# Shaping a minibinder against a cold-shock protein

The starting design is a 92-residue helical minibinder that lays its third and fourth helices against the strands and loops of a cold-shock protein from Actinomycetes. All structures and binding effects here are computed, not measured.

Target: MQGTIATFDPATRTGTLLLDDGSELAFGADAFARSGLRLLRLGQRVSIEAEPGGVVRQVKIPGIA

Starting design: MSSEERRRIQLKAYKEILRKAERLLRKLSPDLERKVEEIKSLLVKYDDYIGTDAAQRFINLLQSGKATEKSIRNFLKLLARIAESEIRRLEQ

Folding the sequences together gives this model.
Amino acid sequence: MQGTIATFDPATRTGTLLLDDGSELAFGADAFARSGLRLLRLGQRVSIEAEPGGVVRQVKIPGIA
Amino acid sequence: MSSEERRRIQLKAYKEILRKAERLLRKLSPDLERKVEEIKSLLVKYDDYIGTDAAQRFINLLQSGKATEKSIRNFLKLLARIAESEIRRLEQ
């Protein structure tokens, strides 16, 4: 599924994102680390993998496997 | 169009978006749909000058008929954060 970065703290490498319906999910440093990205910017489009209950496992650039 | 003229218009656009989003965030009123139309119109007006996917996601949500007060507030907060960041960048 896809979302839009709403907050990102580069010191902790944590943040939040909005799904297309406007619901908010938090992601932790581990989910960010799996992305291979150096940083995330406000409003950036991302793909996410989440578990039931809204736990984000990975954040990645859309269209990249 | 010169890069200076484009920068001036971008700055104006983000300032108008920020002001409108902040005003809407203060209001938890029953006329939410009508008041959100004002910011939707603003996002459309400046579409060529604001380069954020968040604006299009918000417009799509509003057009879907499935927006809630919480989802609208979440996007307004996001738009305000983006606008503040862009104003700082454009003003140095």
């Amino acid at each position: 599924m896809q979302g839009t970065i709403a907050t990102f703290d580069p010191a902790t490498r944590t943040g939040t994102l909005l799904l297309d319906d406007g619901s908010e999910l938090a992601f932790g440093a581990d989910a960010f680390a799996r992305s291979g990205l150096r940083l995330l910017r406000l409003g950036q489009r991302v793909s996410i993998e989440a578990e039931p209950g809204g736990v984000v496992r990975q954040v990645k650039i859309p269209g990249i496997a | 169009m010169s890069s200076e003229e484009r920068r001036r218009i971008q700055l104006k656009a983000y300032k108008e978006i920020l002001r409108k989003a902040e005003r809407l965030l203060r209001k938890l009123s029953p006329d939410l749909e009508r008041k959100v139309e004002e910011i939707k119109s603003l996002l459309v007006k400046y579409d060529d000058y604001i380069g954020t996917d968040a604006a299009q996601r918000f417009i799509n949500l509003l057009q879907s008929g499935k927006a809630t007060e919480k989802s609208i507030r979440n996007f307004l907060k996001l738009l305000a954060r983006i606008a503040e960041s862009e104003i700082r960048r454009l003003e140095q």

Helix 4 runs across target Gly22, Leu18, Thr4, Ala6, Thr7 and Leu42, while helix 3 lies beside target Asp21 and Arg45. Residues belong to the binder unless marked as the target's. Each mutant is made from, and compared with, the parent: the best design so far.

## The helix 3 and helix 4 face

Arg57 sits near the similarly charged target Arg45, and Ile82 rests on target Leu42. Does the Arg57Asp + Ile82Gly mutant retain less affinity than the parent?

Prediction: Yes, far less. No reliable bound arrangement emerges. Glycine removes a hydrophobic side chain and may loosen the helix, but either swap could be responsible.

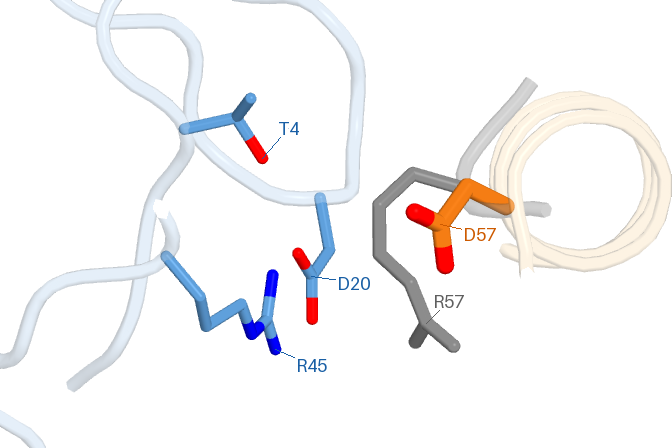
Arg57Asp laid onto the parent's pose, with the old side chain gray, the new one orange, and target Thr4, Asp20 and Arg45 blue. Only one of the repeated predictions is pictured each time, with dashes for its possible hydrogen bonds; the description keeps to bonds found in a majority of the models.

Phe58 has no lasting target contact, while Phe75 lies against target Leu18 and Gly22. Hypothetically, would Phe58Leu + Phe75Trp make binding worse or better?

Prediction: Neither, so the parent stays. The larger Trp75 also reaches target Thr4, and Arg57 settles against target Arg45, with no evident net benefit.

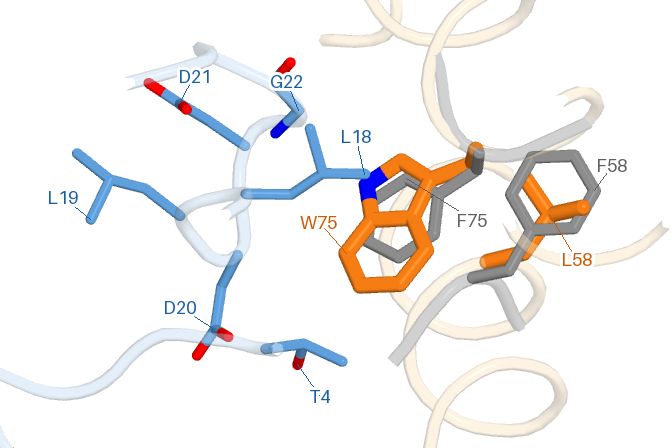
Phe75Trp and Phe58Leu, with target Thr4 and Leu18 through Gly22.

Gln63 is also off the interface. Will the target be bound less tightly after Gln63Glu + Phe75Trp?

Prediction: No, about equally tightly, and neither swap is kept. Glu63 stays clear of the target, while Trp75 and Arg57 make the same additions as before.

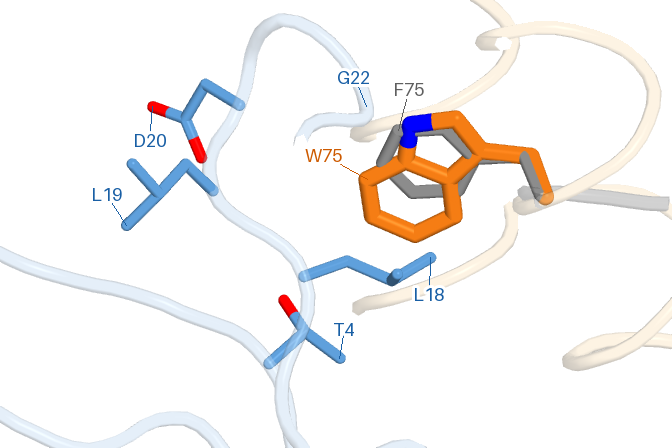
Phe75Trp among target Thr4, Leu18, Asp20 and Gly22.

Asp53 grazes target Thr4, Gly43 and Arg45, and Leu78 nestles against target Thr4, Ala6 and Leu18. Does Asp53Ser + Leu78Phe leave less affinity than the parent has?

Prediction: Yes, far less. The mutant cannot be placed on the target with confidence. The rigid ring may fit the strands poorly, though losing the aspartate could also matter.

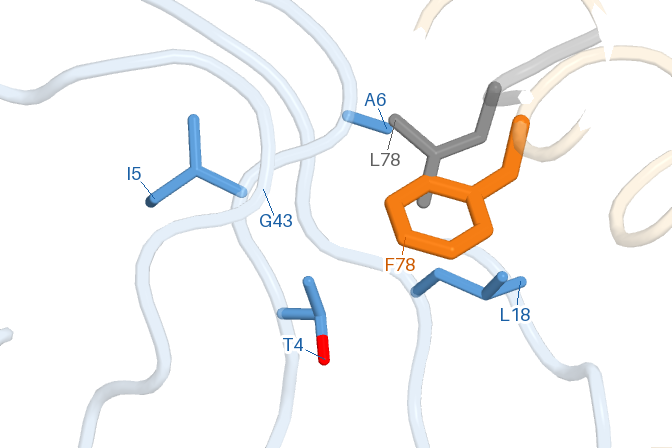
Leu78Phe, with target Thr4, Ala6, Leu18 and Gly43.

## Outlying positions and the Gly22 loop of the target

Glu38, on helix 2, makes no stable contact with the target. Would Glu38Arg make this a worse binder or a better one?

Prediction: Better, and this mutant becomes the parent. Arg38 is no more engaged than glutamate, so the contacts do not explain the gain.

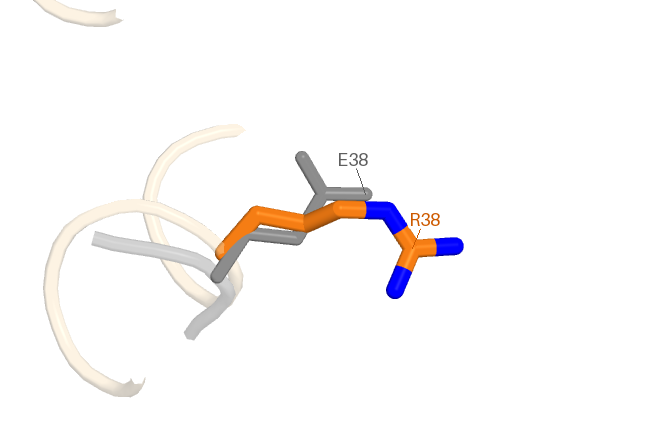
Glu38Arg, with no target residue near enough to draw.

Leu61 touches target Asp21. Asn74 leans on target Leu18 and hydrogen-bonds to the backbone of target Gly22. Will the target be held less tightly after Leu61Tyr + Asn74Arg?

Prediction: Yes, less tightly. Both positions keep their contacts, with Tyr61 adding target Gly22 and Arg74 adding target Glu24. However, Phe75 leaves target Leu18 and Gly22, suggesting that the added bulk displaces it.

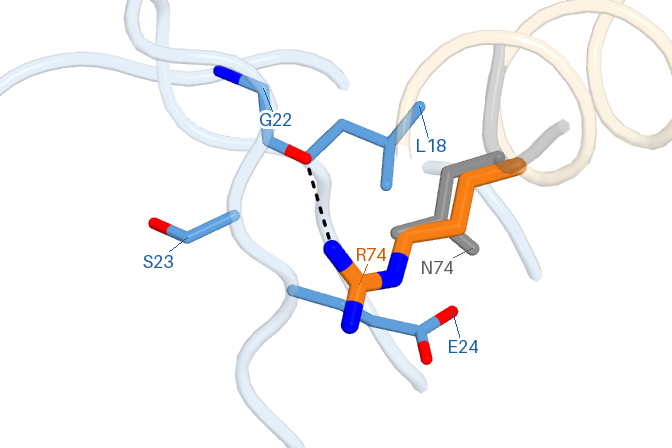
Asn74Arg beside target Leu18, Gly22, Ser23 and Glu24.

Tyr49, on helix 3, has no persistent target contact, and Phe75 still covers target Leu18 and Gly22. Does the Tyr49Pro + Phe75Trp mutant retain less affinity than the parent?

Prediction: No, it holds more, and both swaps carry forward. Trp75 adds target Thr4, Ile50 meets target Arg41 and Gly43, and Arg57 forms a salt bridge with target Asp20, while Asp53 loses one with target Arg45. Since earlier Trp75 mutants change little, Pro49 may help indirectly by reshaping helix 3, but it is not tested alone.

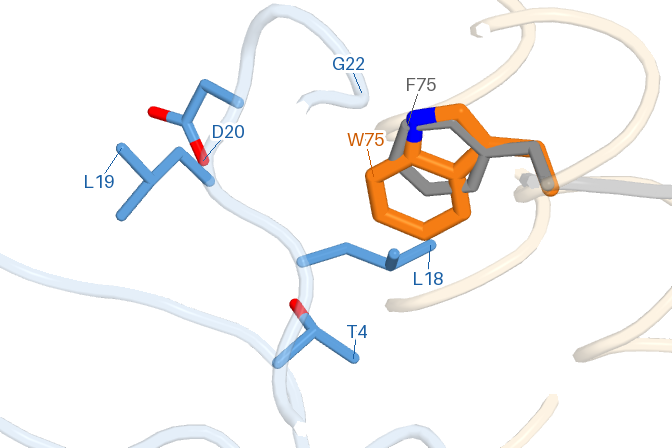
Phe75Trp near target Thr4, Leu18, Asp20 and Gly22.

## The target's strands and their surroundings

Leu78 sits on target Thr4, Ala6 and Leu18. Hypothetically, would Leu78Phe alone make binding worse or better?

Prediction: Worse. Phe78 spreads to target Leu42 and Gly43, and Arg81 also reaches that leucine. Meanwhile Trp75 loses target Thr4, and target Arg41 loses both Ile50 and its salt bridge with Glu86. The ring probably unsettles the surrounding fit.

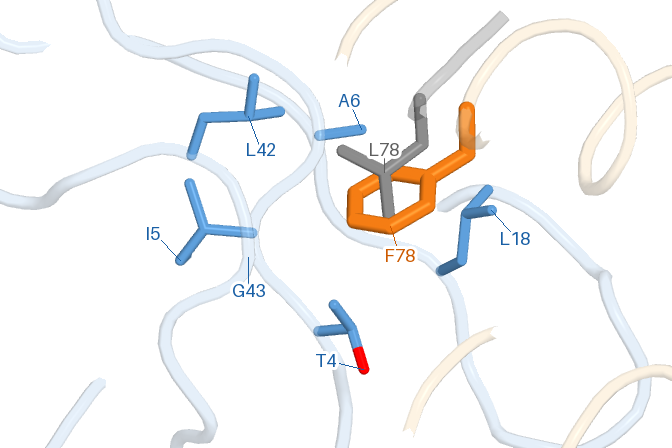
Leu78Phe against target Thr4, Ala6, Leu18, Leu42 and Gly43.

Ser71 contacts target Gly22, and Arg81 lies along target Thr7. Will the target be bound less tightly after Ser71Thr + Arg81Met?

Prediction: Yes, less tightly. Yet Thr71 adds target Asp21 and Met81 adds target Leu42. The cost may come from losing arginine's charged tip or from placing a branched threonine in a helix.

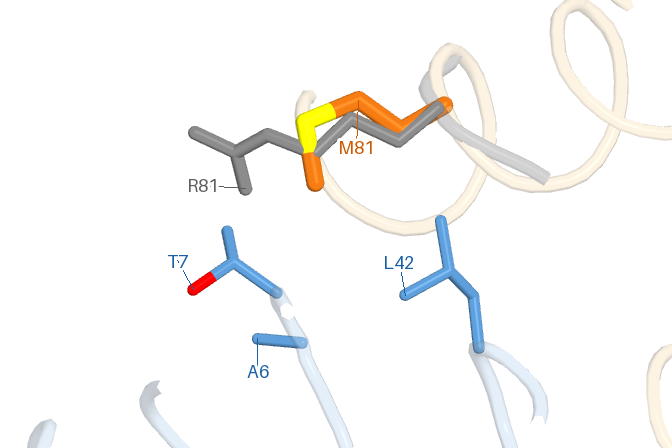
Arg81Met beside target Ala6, Thr7 and Leu42.

Leu32 and Arg38 lie on helix 2, outside the interface. Does the Leu32Tyr + Arg38Glu mutant retain less affinity than the parent?

Prediction: No, about the same, so the parent stands. Neither new residue engages the target. Undoing Glu38Arg might be offset by Tyr32, or Arg38 may matter less in this parent.

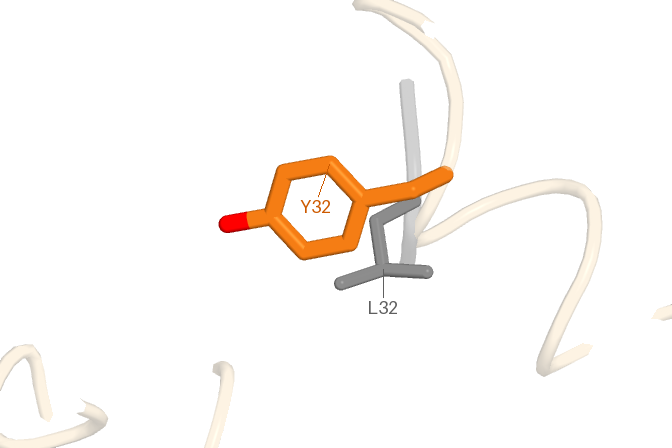
Leu32Tyr, with no target residue within drawing range.

Ala54 brushes target Gly43, while Leu78 covers target Thr4, Ala6 and Leu18. Would Ala54His + Leu78Thr make binding worse or better?

Prediction: Far worse. His54 meets target Thr4, but Thr78 and Trp75 lose it. Asn74 shifts from target Leu18 to target Glu24, and the Arg57 salt bridge breaks. New contacts from Trp75 to target Asp20 and Ser85 to target Leu42 do not compensate. Threonine may be too short and polar here, or histidine too bulky.

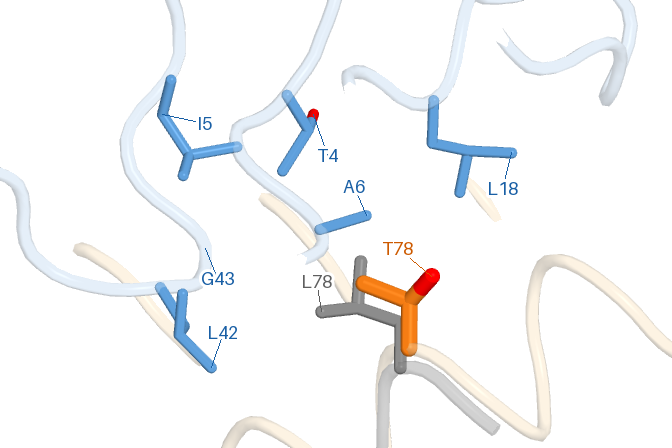
Leu78Thr facing target Thr4, Ala6, Leu18 and Leu42.

## The target's flanking loops

Asn74 touches target Leu18 and bonds to the target Gly22 backbone, and Ile82 rests on target Leu42 and Gly43. Will the target be held less tightly after Asn74Thr + Ile82Glu?

Prediction: Yes, far less tightly. Thr74 keeps target Leu18 but lacks the hydrogen bond, Glu82 keeps only target Leu42, and Trp75 slips off target Gly22. The missing bond and a charge beside a hydrophobic side chain are both plausible causes.

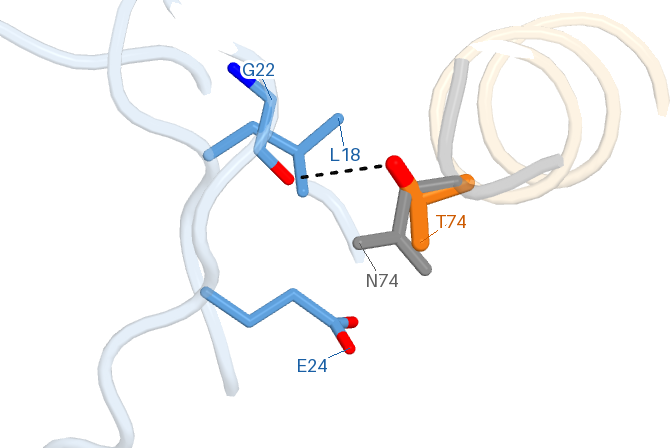
Asn74Thr, with target Leu18, Gly22 and Glu24.

Ala54 only skims target Gly43, and Phe58 has no regular target partner. Does the Ala54Val + Phe58Leu mutant retain less affinity than the parent?

Prediction: No, it holds more and becomes the parent. Val54 settles onto target Gly43 and Trp75 reaches target Asp20, although Ile50 and Glu86 let go of target Arg41. Valine may fill the space beside the glycine, but Leu58, still off the interface, could contribute indirectly.

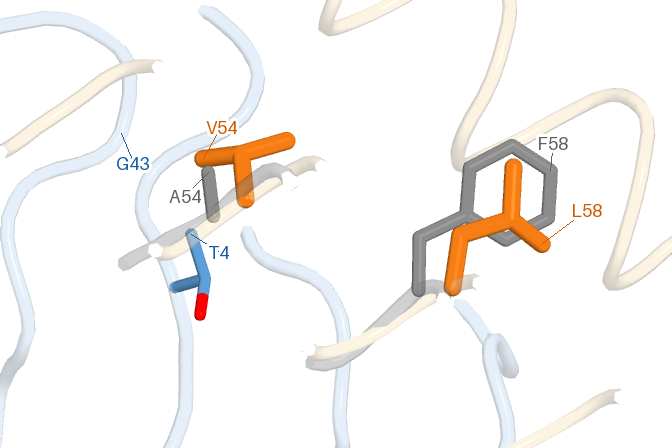
Ala54Val and Phe58Leu, with target Thr4 and Gly43.

## The charged rim and the hydrophobic center

Arg38 stands apart from the target, whereas Arg81 touches target Thr7. Hypothetically, would Arg38Glu + Arg81Met make binding worse or better?

Prediction: Worse. Met81 again adds target Leu42, while Val54 loses target Gly43. Both swaps remove positive charge, which may matter, but their effects cannot be separated.

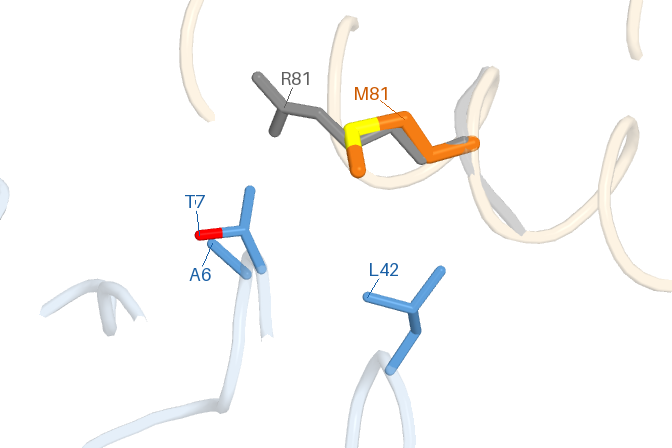
Arg81Met near target Ala6, Thr7 and Leu42.

With Arg81 still against target Thr7, will the target be bound less tightly after Arg81Gln alone?

Prediction: Yes, less tightly. Gln81 makes only glancing contact with target Ala6, Thr7 and Leu42. Together with the methionine mutants, this suggests that the position suits arginine's combination of reach and charge.

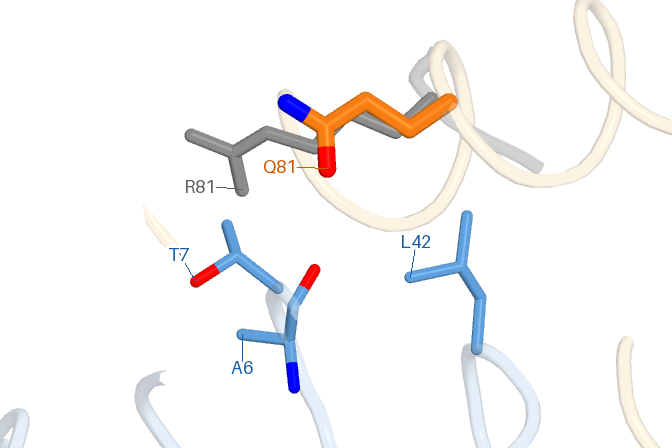
Arg81Gln beside target Ala6, Thr7 and Leu42.

Arg57 forms a salt bridge with target Asp20 and lies against the positive target Arg45. Does the Arg57Lys mutant retain less affinity than the parent?

Prediction: No, about the same, and Arg57 stays. Lys57 touches both residues without the salt bridge, so a long, positive side chain may be enough.

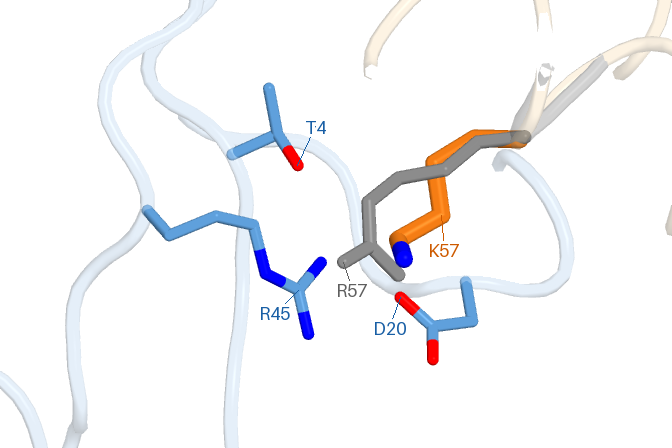
Arg57Lys, with target Thr4, Asp20 and Arg45.

Ala55 has no sustained target contact, and Leu78 now sits on target Ile5, Ala6 and Leu18. Would Ala55Leu + Leu78Ala make binding worse or better?

Prediction: Far worse. Ala78 scarcely reaches target Ala6 and Leu18. Val54 loses target Gly43, which Ile82 picks up, and Trp75 loses target Asp20. Alanine probably leaves a hollow, though Leu55 could also disturb the binder's own packing.

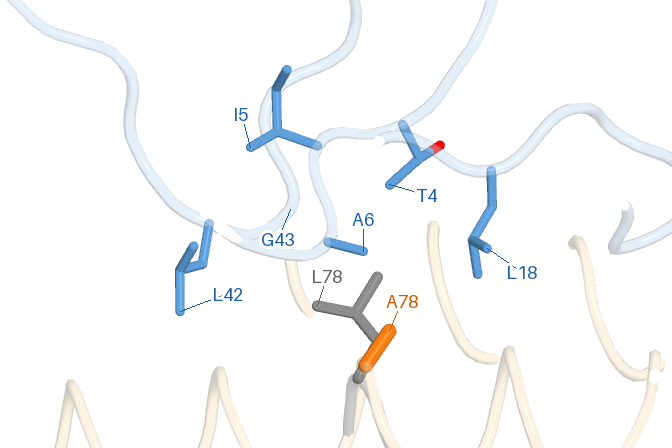
Leu78Ala opposite target Thr4, Ile5, Ala6 and Leu18.

## The whole interface

The best design carries Glu38Arg + Tyr49Pro + Ala54Val + Phe58Leu + Phe75Trp. It is predicted to bind far better than the start, with a confidently modelled interface.

Final design: MSSEERRRIQLKAYKEILRKAERLLRKLSPDLERKVERIKSLLVKYDDPIGTDVAQRLINLLQSGKATEKSIRNWLKLLARIAESEIRRLEQ

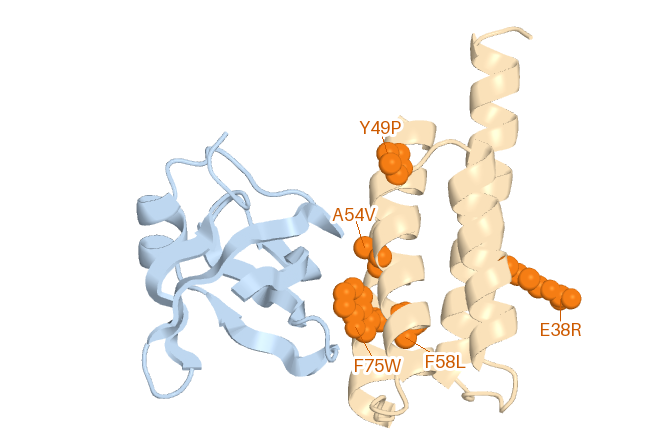
The final complex, with the target pale blue, the binder pale orange and the changed side chains as orange spheres.

The predictions favor a medium-sized hydrophobic side chain at the center: Leu78, on target Ile5, Ala6 and Leu18. Around it, they favor an aromatic residue at 75 over target Leu18 and Gly22, Asn74 bonded to the target Gly22 backbone, Arg81 along target Thr7, and Ile82 on target Leu42.

On helix 3, arginine or lysine serves at 57, beside target Asp20, while the hydrophobic Ile50 and Val54 cover target Gly43. Leu61 and Ser71 line the target's Asp21 and Gly22 loop. Support for the residues at 54, 61, 71, 74, 75 and 82 comes only from paired swaps, and Ile50 is never varied.

The predictions argue most directly against phenylalanine at 78 and glutamine at 81. Paired swaps also caution against shrinking 78, replacing Asn74, or putting methionine at 81 or glycine or glutamate at 82. Above all, they favor preserving the fit of neighboring side chains over adding bulk that simply touches more of the target.